Designing an antibody against a glutaredoxin: which changes help?

The target is a glutaredoxin from Spirochaetota, and the sequence shown may be one domain of it. The chosen site poses a mixed chemical problem: a greasy patch lies beside acidic and basic side chains, so a binder has to bury nonpolar surface while also meeting charges of both signs. The binder is an antibody Fv, with a heavy chain (H:) and a light chain (L:). Every structure and every effect described here is computed; none comes from a binding experiment.

Target sequence: MNFADLPFERKIGQKSDRNIVVYALSTCGFCKKAMSFLDEEGFSYSYIHVDKIPLETKNELKKELKEKFNENVAFPFAIFDDQEHLVGFIRPDWERTLGLEKR

Starting antibody, heavy then light chain: VH: EVQLVESGGGLVQPGGSLRLSCAASGFTFNSRTIHWVRQSPGKGLEWVARINPVTLIIRYADSVKGRFTISADTSKNTAYLQMNSLRAEDTAIYYCSRSRGFIMGDLDYWGQGTLVTVSS VL: DIQMTQSPILLSASVGDRVTITCRASQDIRRSLAWYQQRTNGSPRLLIYSATNLQSGVPSRFSGSRSGTDFTLTISSLQPEDIADYYCQQEYSSPYTFGAGTKVEIK

In silico complex, binder last:
């Protein structure tokens, strides 16, 4: 198991007060929508396309995600400030988590 | 064998600065999160900061935000803690440690610690 | 911040005794709880991770359990080398807070 060469990428926006990590598949429409949403809202985040890494490494990442969050892994799998997670892209849930709910 | 060796501690006046180093060996450095944890007399263990060199996610305890900066140089297998605007309450033994997993945060190996004393 | 309330502060027991130390989290942290041992003049040593899993190289007399937000470290038969301070830590979310510690000593 070797995480040293994981191809995480960083997207820089105006809002860097949240620590956001997105585990995605490169062919996933909802993953694209989730990251487009973060881009539109100006958030900085880190992301990885787990379909682009060795299968054994992908499986170990999913095992750790499941262990930490007690959640079956599906994509996008997003982590906010090490504390909250969301699976899939449901815009109201992402807005609520990021404090963007209309008032 | 996994080793973490802290250095750079010492005596410093309030308002001063120090840079601690954590030299790592025996494991793939950037496959883990590196933490700084401090221990003061009578106060026990206090988590200070962490860095994941791959995801670039950094976190700090509120007590050190704006004063301390954690960083890593993966080419040297070394993490650093730059400590500025030091206060008496920052006096402690500073340990570096590593996480058990890439995501899991249990601290499975710890260094020997380096003493920082902030005193007039 | 998540508070970790550890008890007792001091525990005196005889060699061979069953010893129990508890930690309570101020909120749900799932199984994200670790136990550490620190001997005099030593660095902390991981004993238990994910609330119940024994770290490699740790004697089998150590065990961990969880009931909701209450976590327990048990030493089934206390040995002289178990004289140490013991700490719990939540690793669920930053800041990754520690309990105040339990000093274990032999009568």
């Amino acid at each position: 198991m070797n995480f040293a060469d994981l191809p995480f990428e960083r997207k820089i926006g105006q809002k860097s007060d949240r620590n956001i990590v997105v585990y995605a598949l490169s062919t996933c429409g909802f993953c694209k929508k989730a990251m487009s949403f973060l881009d539109e809202e100006g958030f900085s985040y880190s992301y990885i396309h787990v379909d682009k890494i060795p299968l054994e490494t992908k499986n170990e990442l999913k095992k750790e995600l499941k262990e930490k969050f007690n959640e079956n892994v599906a994509f996008p799998f997003a982590i906010f400030d090490d504390q909250e997670h969301l699976v899939g892209f449901i815009r109201p849930d992402w807005e609520r988590t990021l404090g963007l709910e209309k008032r | 064998e996994v080793q973490l060796v802290e250095s750079g501690g010492g005596l410093v006046q309030p308002g001063g600065s120090l840079r601690l180093s954590c030299a790592a060996s025996g494991f793939t450095f950037n496959s883990r999160t590196i933490h700084w944890v401090r221990q003061s007399p009578g106060k026990g263990l206090e988590w200070v900061a962490r860095i994941n060199p791959v995801t670039l996610i950094i976190r700090y305890a509120d007590s050190v935000k704006g004063r301390f900066t954690i960083s890593a140089d993966t080419s040297k297998n070394t993490a650093y803690l730059q400590m500025n605007s030091l206060r008496a309450e920052d006096t402690a033994i500073y340990y570096c440690s590593r996480s058990r997993g890439f995501i899991m945060g249990d601290l499975d190996y710890w260094g020997q610690g380096t003493l920082v004393t902030v005193s007039s | 911040d998540i508070q970790m309330t550890q008890s007792p502060i001091l525990l005196s027991a005889s060699v061979g005794d069953r010893v129990t130390i508890t930690c309570r989290a101020s909120q749900d942290i799932r199984r994200s709880l670790a136990w550490y041992q620190q001997r005099t003049n030593g660095s902390p040593r991981l004993l238990i991770y994910s609330a119940t899993n024994l770290q490699s190289g740790v004697p089998s007399r150590f065990s961990g359990s969880r009931s909701g937000t209450d976590f327990t470290l048990t030493i089934s038969s206390l040995q002289p080398e178990d004289i140490a301070d013991y700490y719990c830590q939540q690793e669920y979310s930053s800041p990754y807070t520690f309990g105040a510690g339990t000093k274990v000593e032999i009568k």

Residues are numbered sequentially along each chain. In the starting model, H:F102 in CDR-H3 sits among the target's F3, L6, F8 and L61. Nearby, H:R100 pairs with the target's E67, and H:R50 and H:R59 pair with its D82. Each design below is compared with the parent, meaning the best design so far.

Design 1. Problem: The change is H:R100→Q/H:F102→R, both in CDR-H3. R100 forms a salt bridge with the target's E67. F102 packs on F3, L6, F8 and L61, and its backbone hydrogen-bonds to E64. Can this loop give up a charge at one position and gain one at the other? Solution: The pair is predicted to be severely damaging, and the parent stays. The model no longer places the antibody reliably, so there are no new contacts to read. A likely reason is that a charged side chain suits a greasy pocket poorly, though the two changes are not separated.

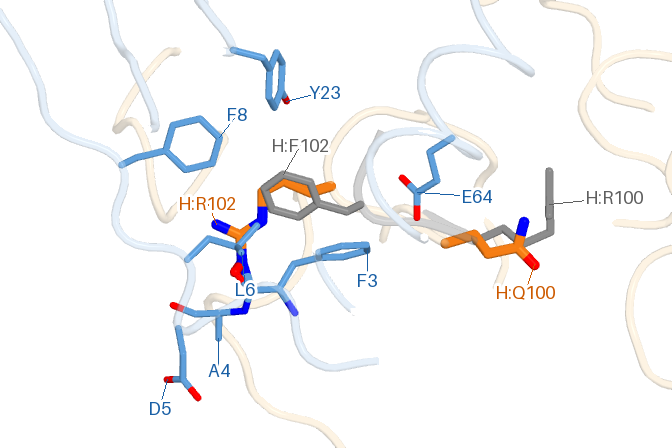
H:R100→Q/H:F102→R near target residues F3, L6, F8 and E64, with old side chains in gray, new ones in orange and the target in blue. Each close-up shows one of several predicted models, with close polar atoms joined by dashes; the text goes by what most predictions agree on, which may be fewer bonds.

Design 2. Problem: H:R50→K, in CDR-H2, swaps one positive side chain for another. R50 makes a salt bridge with the target's D82. Does it matter which cation does the job? Solution: The change is predicted to be tolerated, ranking about level, and the parent stays. K50 keeps the salt bridge, while H:V54 loses its packing on L6 and H:R59 its packing on N19. Retained charge probably explains the near tie.

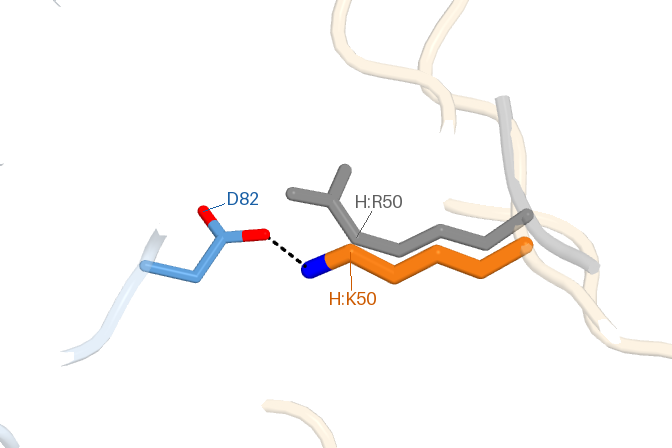
H:R50→K beside the target's D82.

Design 3. Problem: H:N30→K/H:M104→L touches two loops. N30, in CDR-H1, packs on the target's A4 and its side chain hydrogen-bonds to the A4 backbone. M104, in CDR-H3, packs on E67 and K68, and its backbone hydrogen-bonds to E64. What could a longer, charged residue and a branched, nonpolar one add? Solution: The design ranks higher and becomes the parent. K30 keeps both contacts with A4. L104 keeps its own and also packs on E64, while H:V54 loses L6. The extra packing may contribute, but the pair does not show which change matters.

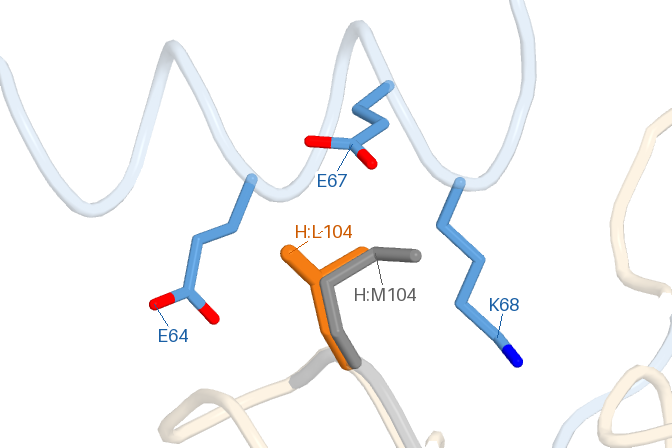
H:M104→L, with the target's E64, E67 and K68.

Design 4. Problem: H:K30→M removes the charge just introduced in CDR-H1. K30 packs on the target's A4 and its side chain hydrogen-bonds to the A4 backbone. Is that hydrogen bond worth much? Solution: Predicted affinity is essentially unchanged, so K30 stays in the parent. M30 still packs on A4 but loses the hydrogen bond. Packing by a long side chain may be enough here.

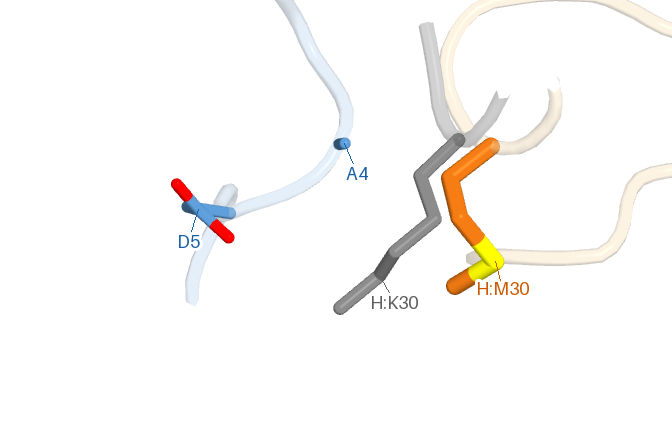
H:K30→M near the target's A4 and D5.

Design 5. Problem: L:S32→R puts a large cation into CDR-L1, where S32 only just reaches the target's K68. Would a second positive charge beside a lysine be a liability? Solution: The change is predicted to be advantageous, and R32 joins the parent. It packs on K68 despite the like charge. The longer side chain probably gains by covering more surface, although the charges alone would not suggest it.

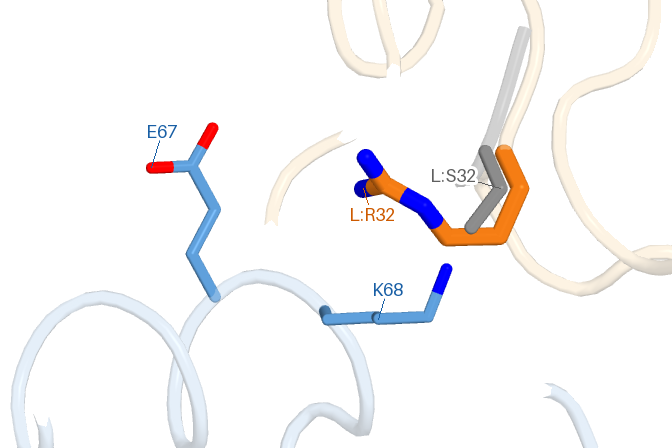
L:S32→R with the target's E67 and K68.

Design 6. Problem: H:G101→R/L:S50→Y adds bulk at two places. G101, in CDR-H3, makes only slight contact with the target's E64, while S50, in CDR-L2, hydrogen-bonds to E67. Is there room for larger side chains? Solution: The design ranks far lower and is dropped. The modelled interface is no longer reliable, so new contacts cannot be described. Crowding is a plausible cause, but either change could be responsible.

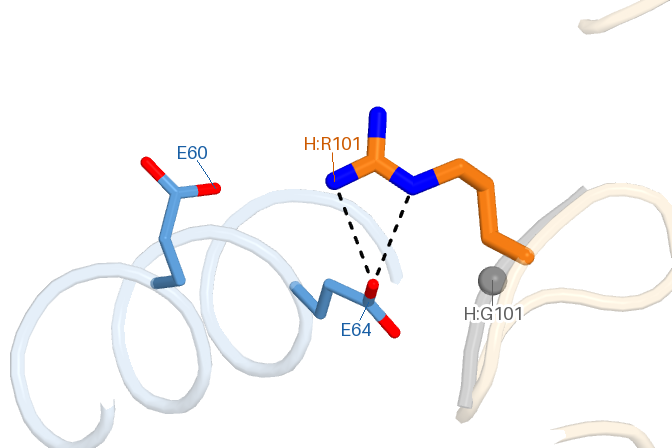
H:G101→R near the target's E60 and E64.

Design 7. Problem: H:R32→I replaces a CDR-H1 arginine that has no lasting contact with the target in the parent model. Is a residue that seems idle free to change? Solution: No: the change is predicted to be highly damaging, and R32 is kept. The antibody loses its dependable placement on the target. The parent's contacts do not explain this; loss of the positive charge is one possibility.

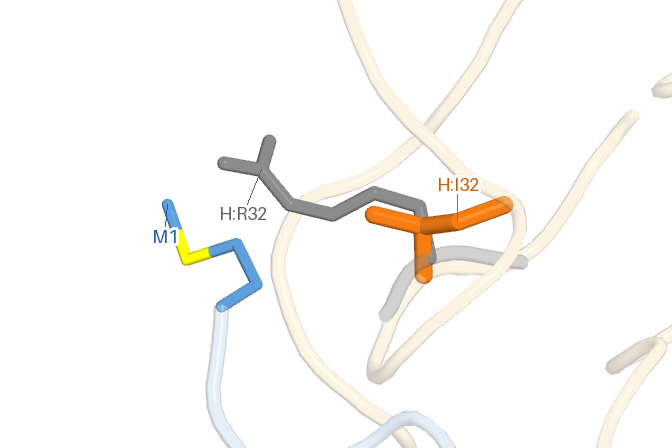
H:R32→I laid onto the earlier design's pose, near the target's M1.

Design 8. Problem: H:R32→G/L:S93→T returns to that arginine and adds a methyl group in CDR-L3. R32 again shows no steady contact, while S93 packs on and hydrogen-bonds to the target's Q83. Does a small, flexible residue fare differently at H:32? Solution: Predicted affinity is far lower, and the parent stands. Again no trustworthy placement emerges. Since R32→I alone had a similar effect, losing the arginine could account for this result, leaving S93→T unjudged.

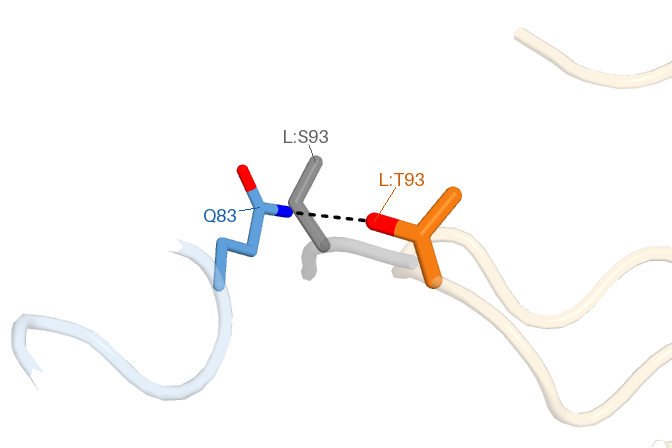
L:S93→T beside the target's Q83.

Design 9. Problem: H:R100→V tests the CDR-H3 arginine by itself. R100 forms a salt bridge with the target's E67. Can a nonpolar side chain take its place? Solution: The change is expected to hurt, and the parent is unchanged. V100 makes no steady contact. Elsewhere H:S31 loses F3, H:R59 loses its salt bridge with D82 and H:L104 its backbone hydrogen bond to E64, while H:T28, H:I58 and H:I103 gain contacts with N2, N19 and K68. The lost charge pairing with E67 is the simplest explanation.

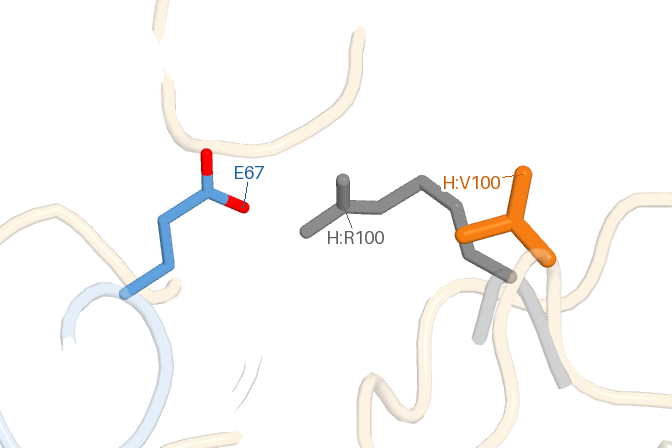
H:R100→V and the target's E67.

Design 10. Problem: H:R100→K/L:R32→D keeps the charge in CDR-H3 but reverses it in CDR-L1. R100 pairs with the target's E67; L:R32 packs on K68, a residue of like charge. Should an acid facing K68 do better? Solution: The design ranks far lower and goes no further. D32 does form a salt bridge with K68, but K100 has no steady contact, L:S50 loses its hydrogen bond to E67 and L:E91 its salt bridge with K68. One new ion pair apparently does not compensate, though the two changes remain entangled.

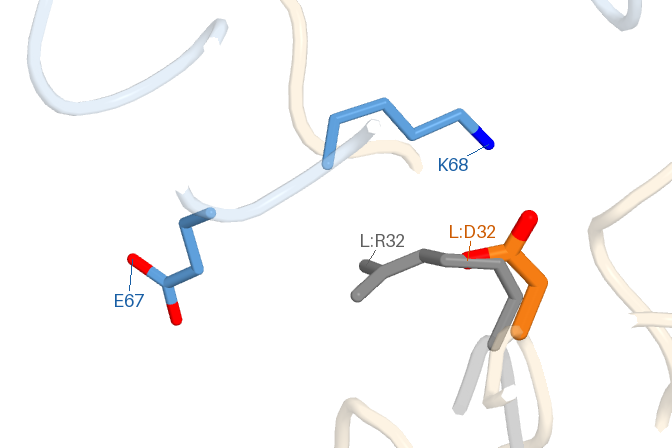
L:R32→D with the target's E67 and K68.

Design 11. Problem: H:I103→V trims one carbon from CDR-H3. I103 packs on the target's E64 and L65, and its backbone hydrogen-bonds to E64. Is the full side chain needed? Solution: The two rank about equally, so I103 remains. V103 keeps these contacts and also packs on K68. The similar shape and greasiness of the two residues probably explain the tie.

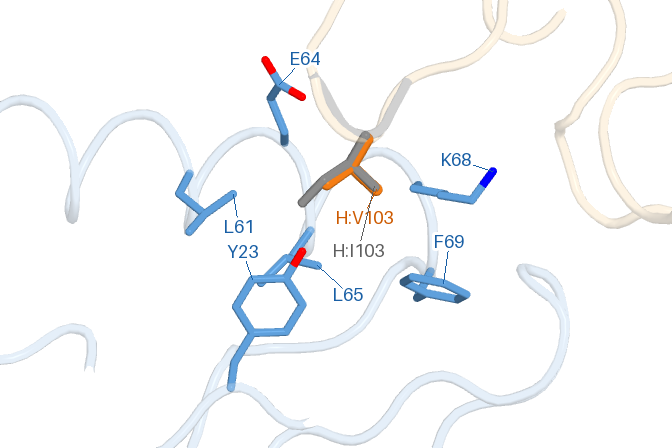
H:I103→V among the target's L61, E64, L65 and K68.

Design 12. Problem: H:R32→V/L:R32→Q neutralizes an arginine in each chain. H:R32 has no steady contact; L:R32 packs on the target's K68. Can polarity without charge serve in the light chain? Solution: The combination is predicted to be strongly damaging, and both arginines stay. The model gives no dependable arrangement. Loss of H:R32 is a likely contributor, given R32→I, but the effect of L:R32→Q cannot be isolated.

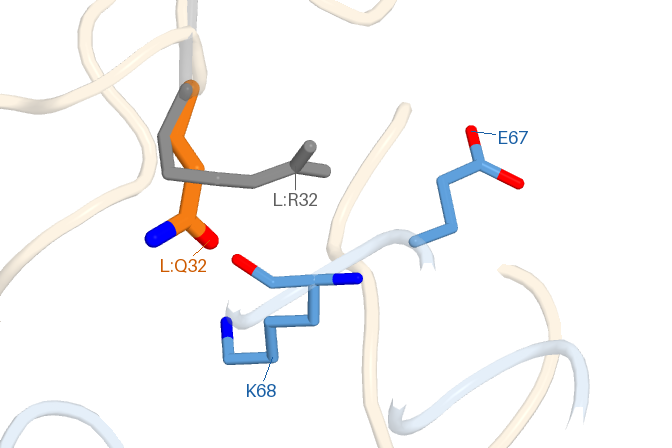
L:R32→Q laid onto the earlier design's pose, near the target's E67 and K68.

Design 13. Problem: H:R50→K/H:L56→F revisits CDR-H2. R50 pairs with the target's D82, while L56 has no steady contact in this parent. What might an aromatic ring find at position 56? Solution: Predicted affinity is higher, and both changes enter the parent. K50 keeps its salt bridge and packs on D82; F56 packs on R10. H:R59 loses its own salt bridge with D82. Because R50→K was neutral in an earlier parent, the larger F56 may supply the gain, but that is not proven.

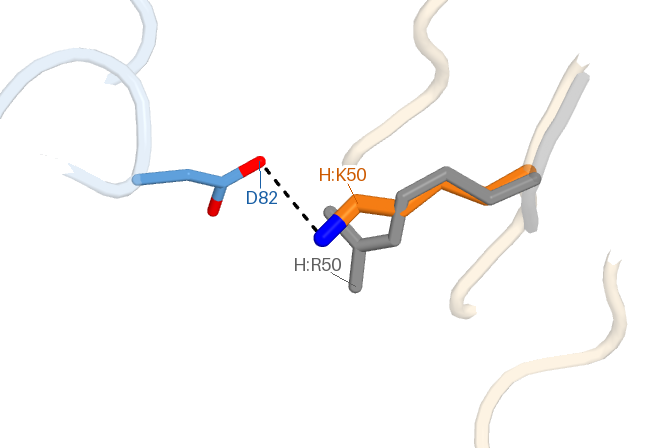
H:R50→K beside the target's D82.

Design 14. Problem: H:F29→Y adds one hydroxyl group in CDR-H1, at a residue without steady target contact. Can a change away from the interface matter? Solution: It is expected to help, and Y29 is carried forward. Y29 touches nothing on the target either. Elsewhere, the H:T55 backbone hydrogen bond moves from S46 to N19 and T55 packs on V21, while H:K30 loses A4 and H:I57 loses V21. These shifts do not clearly explain the gain.

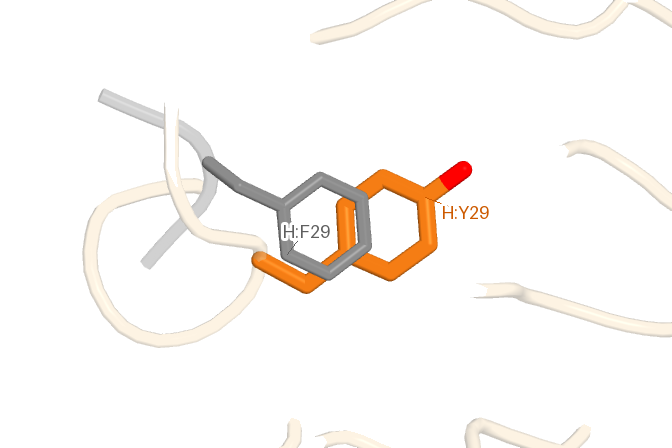
H:F29→Y, with no target residue close enough to be drawn.

Design 15. Problem: H:T55→S removes a methyl group in CDR-H2. T55 packs on the target's F8 and V21, and its backbone hydrogen-bonds to N19. Is that methyl group dispensable? Solution: The change ranks lower, and T55 stays. S55 still packs on F8 but loses V21, and its backbone hydrogen bond moves to S46. Less nonpolar surface against V21 is the likely cost, although several neighboring contacts also shift.

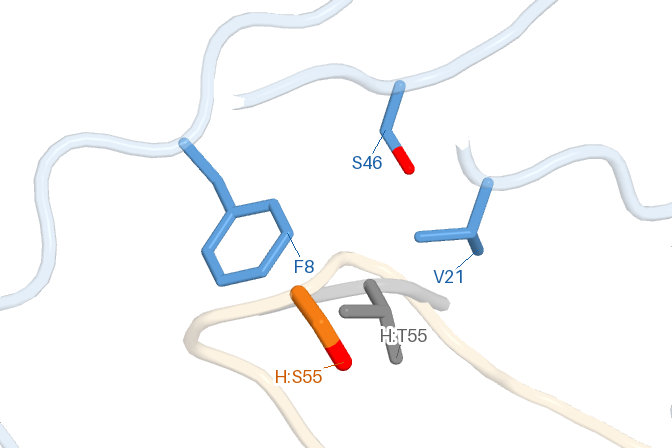
H:T55→S near the target's F8, V21 and S46.

Design 16. Problem: H:I57→K offers a cation to an acid. I57, in CDR-H2, packs on the target's D82. Would a salt bridge improve on packing? Solution: The change is predicted to be very damaging, and I57 is retained. K57 does gain the salt bridge with D82 and packs on N19 too, while H:T28 loses A4 and H:T55 its backbone hydrogen bond to N19. The contacts do not account for so large a drop; the cost of drawing a charge out of water may play a part.

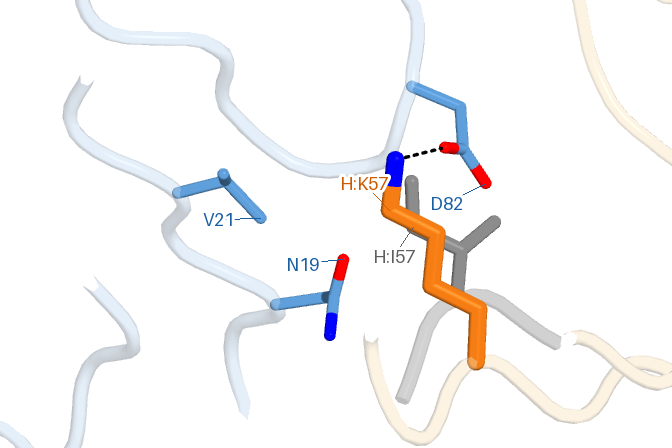
H:I57→K with the target's N19, V21 and D82.

The best design overall is therefore the parent after Design 14, which carries H:F29→Y, H:N30→K, H:R50→K, H:L56→F, H:M104→L and L:S32→R. It ranks far higher than the starting antibody, and its modelled interface is confident.

Final antibody, heavy then light chain: VH: EVQLVESGGGLVQPGGSLRLSCAASGFTYKSRTIHWVRQSPGKGLEWVAKINPVTFIIRYADSVKGRFTISADTSKNTAYLQMNSLRAEDTAIYYCSRSRGFILGDLDYWGQGTLVTVSS VL: DIQMTQSPILLSASVGDRVTITCRASQDIRRRLAWYQQRTNGSPRLLIYSATNLQSGVPSRFSGSRSGTDFTLTISSLQPEDIADYYCQQEYSSPYTFGAGTKVEIK

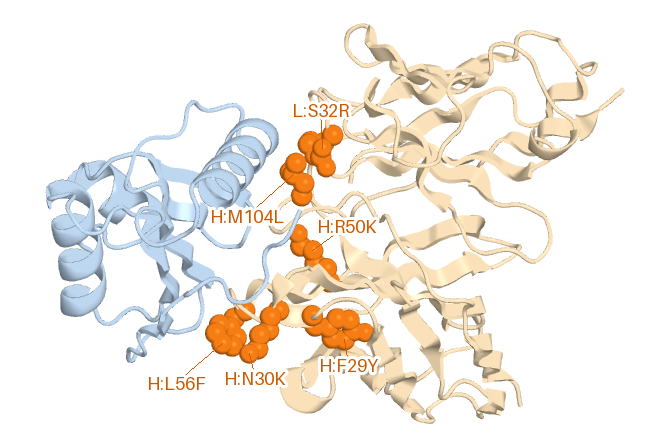
The whole final complex, with the target in pale blue, the binder in pale orange and the side chains that differ from the start as orange spheres.

What does this target want from a binder? The predictions favor a nonpolar core in CDR-H3. F102 fills the patch formed by the target's F3, L6, F8 and L61, and I103 and L104 sit beside it along E64 and K68. Position 103 accepts isoleucine or valine; leucine at 104 looks favorable but was tried only together with N30→K.

In CDR-H2, position 50 wants a cation for D82, and lysine or arginine serves. Threonine is preferred to serine at 55, and isoleucine to lysine at 57. Phenylalanine at 56 is promising, though it arrived with R50→K.

H:R32 should stay: every design without it fares far worse, including the one that changes it alone. In the final model its side chain hydrogen-bonds to the backbone of M1. H:R100 is also best kept, although its contact with E67 is not steady in the final model. In the light chain, arginine at 32 is favored over serine, and in the final model it pairs with E67.

The main things to avoid are removing these arginines, putting charge into nonpolar positions and assuming that a new salt bridge must help. The doubts matter too: the benefit of H:F29→Y is unexplained, and the bulkier residues at H:101, L:50 and L:93 were never tested alone.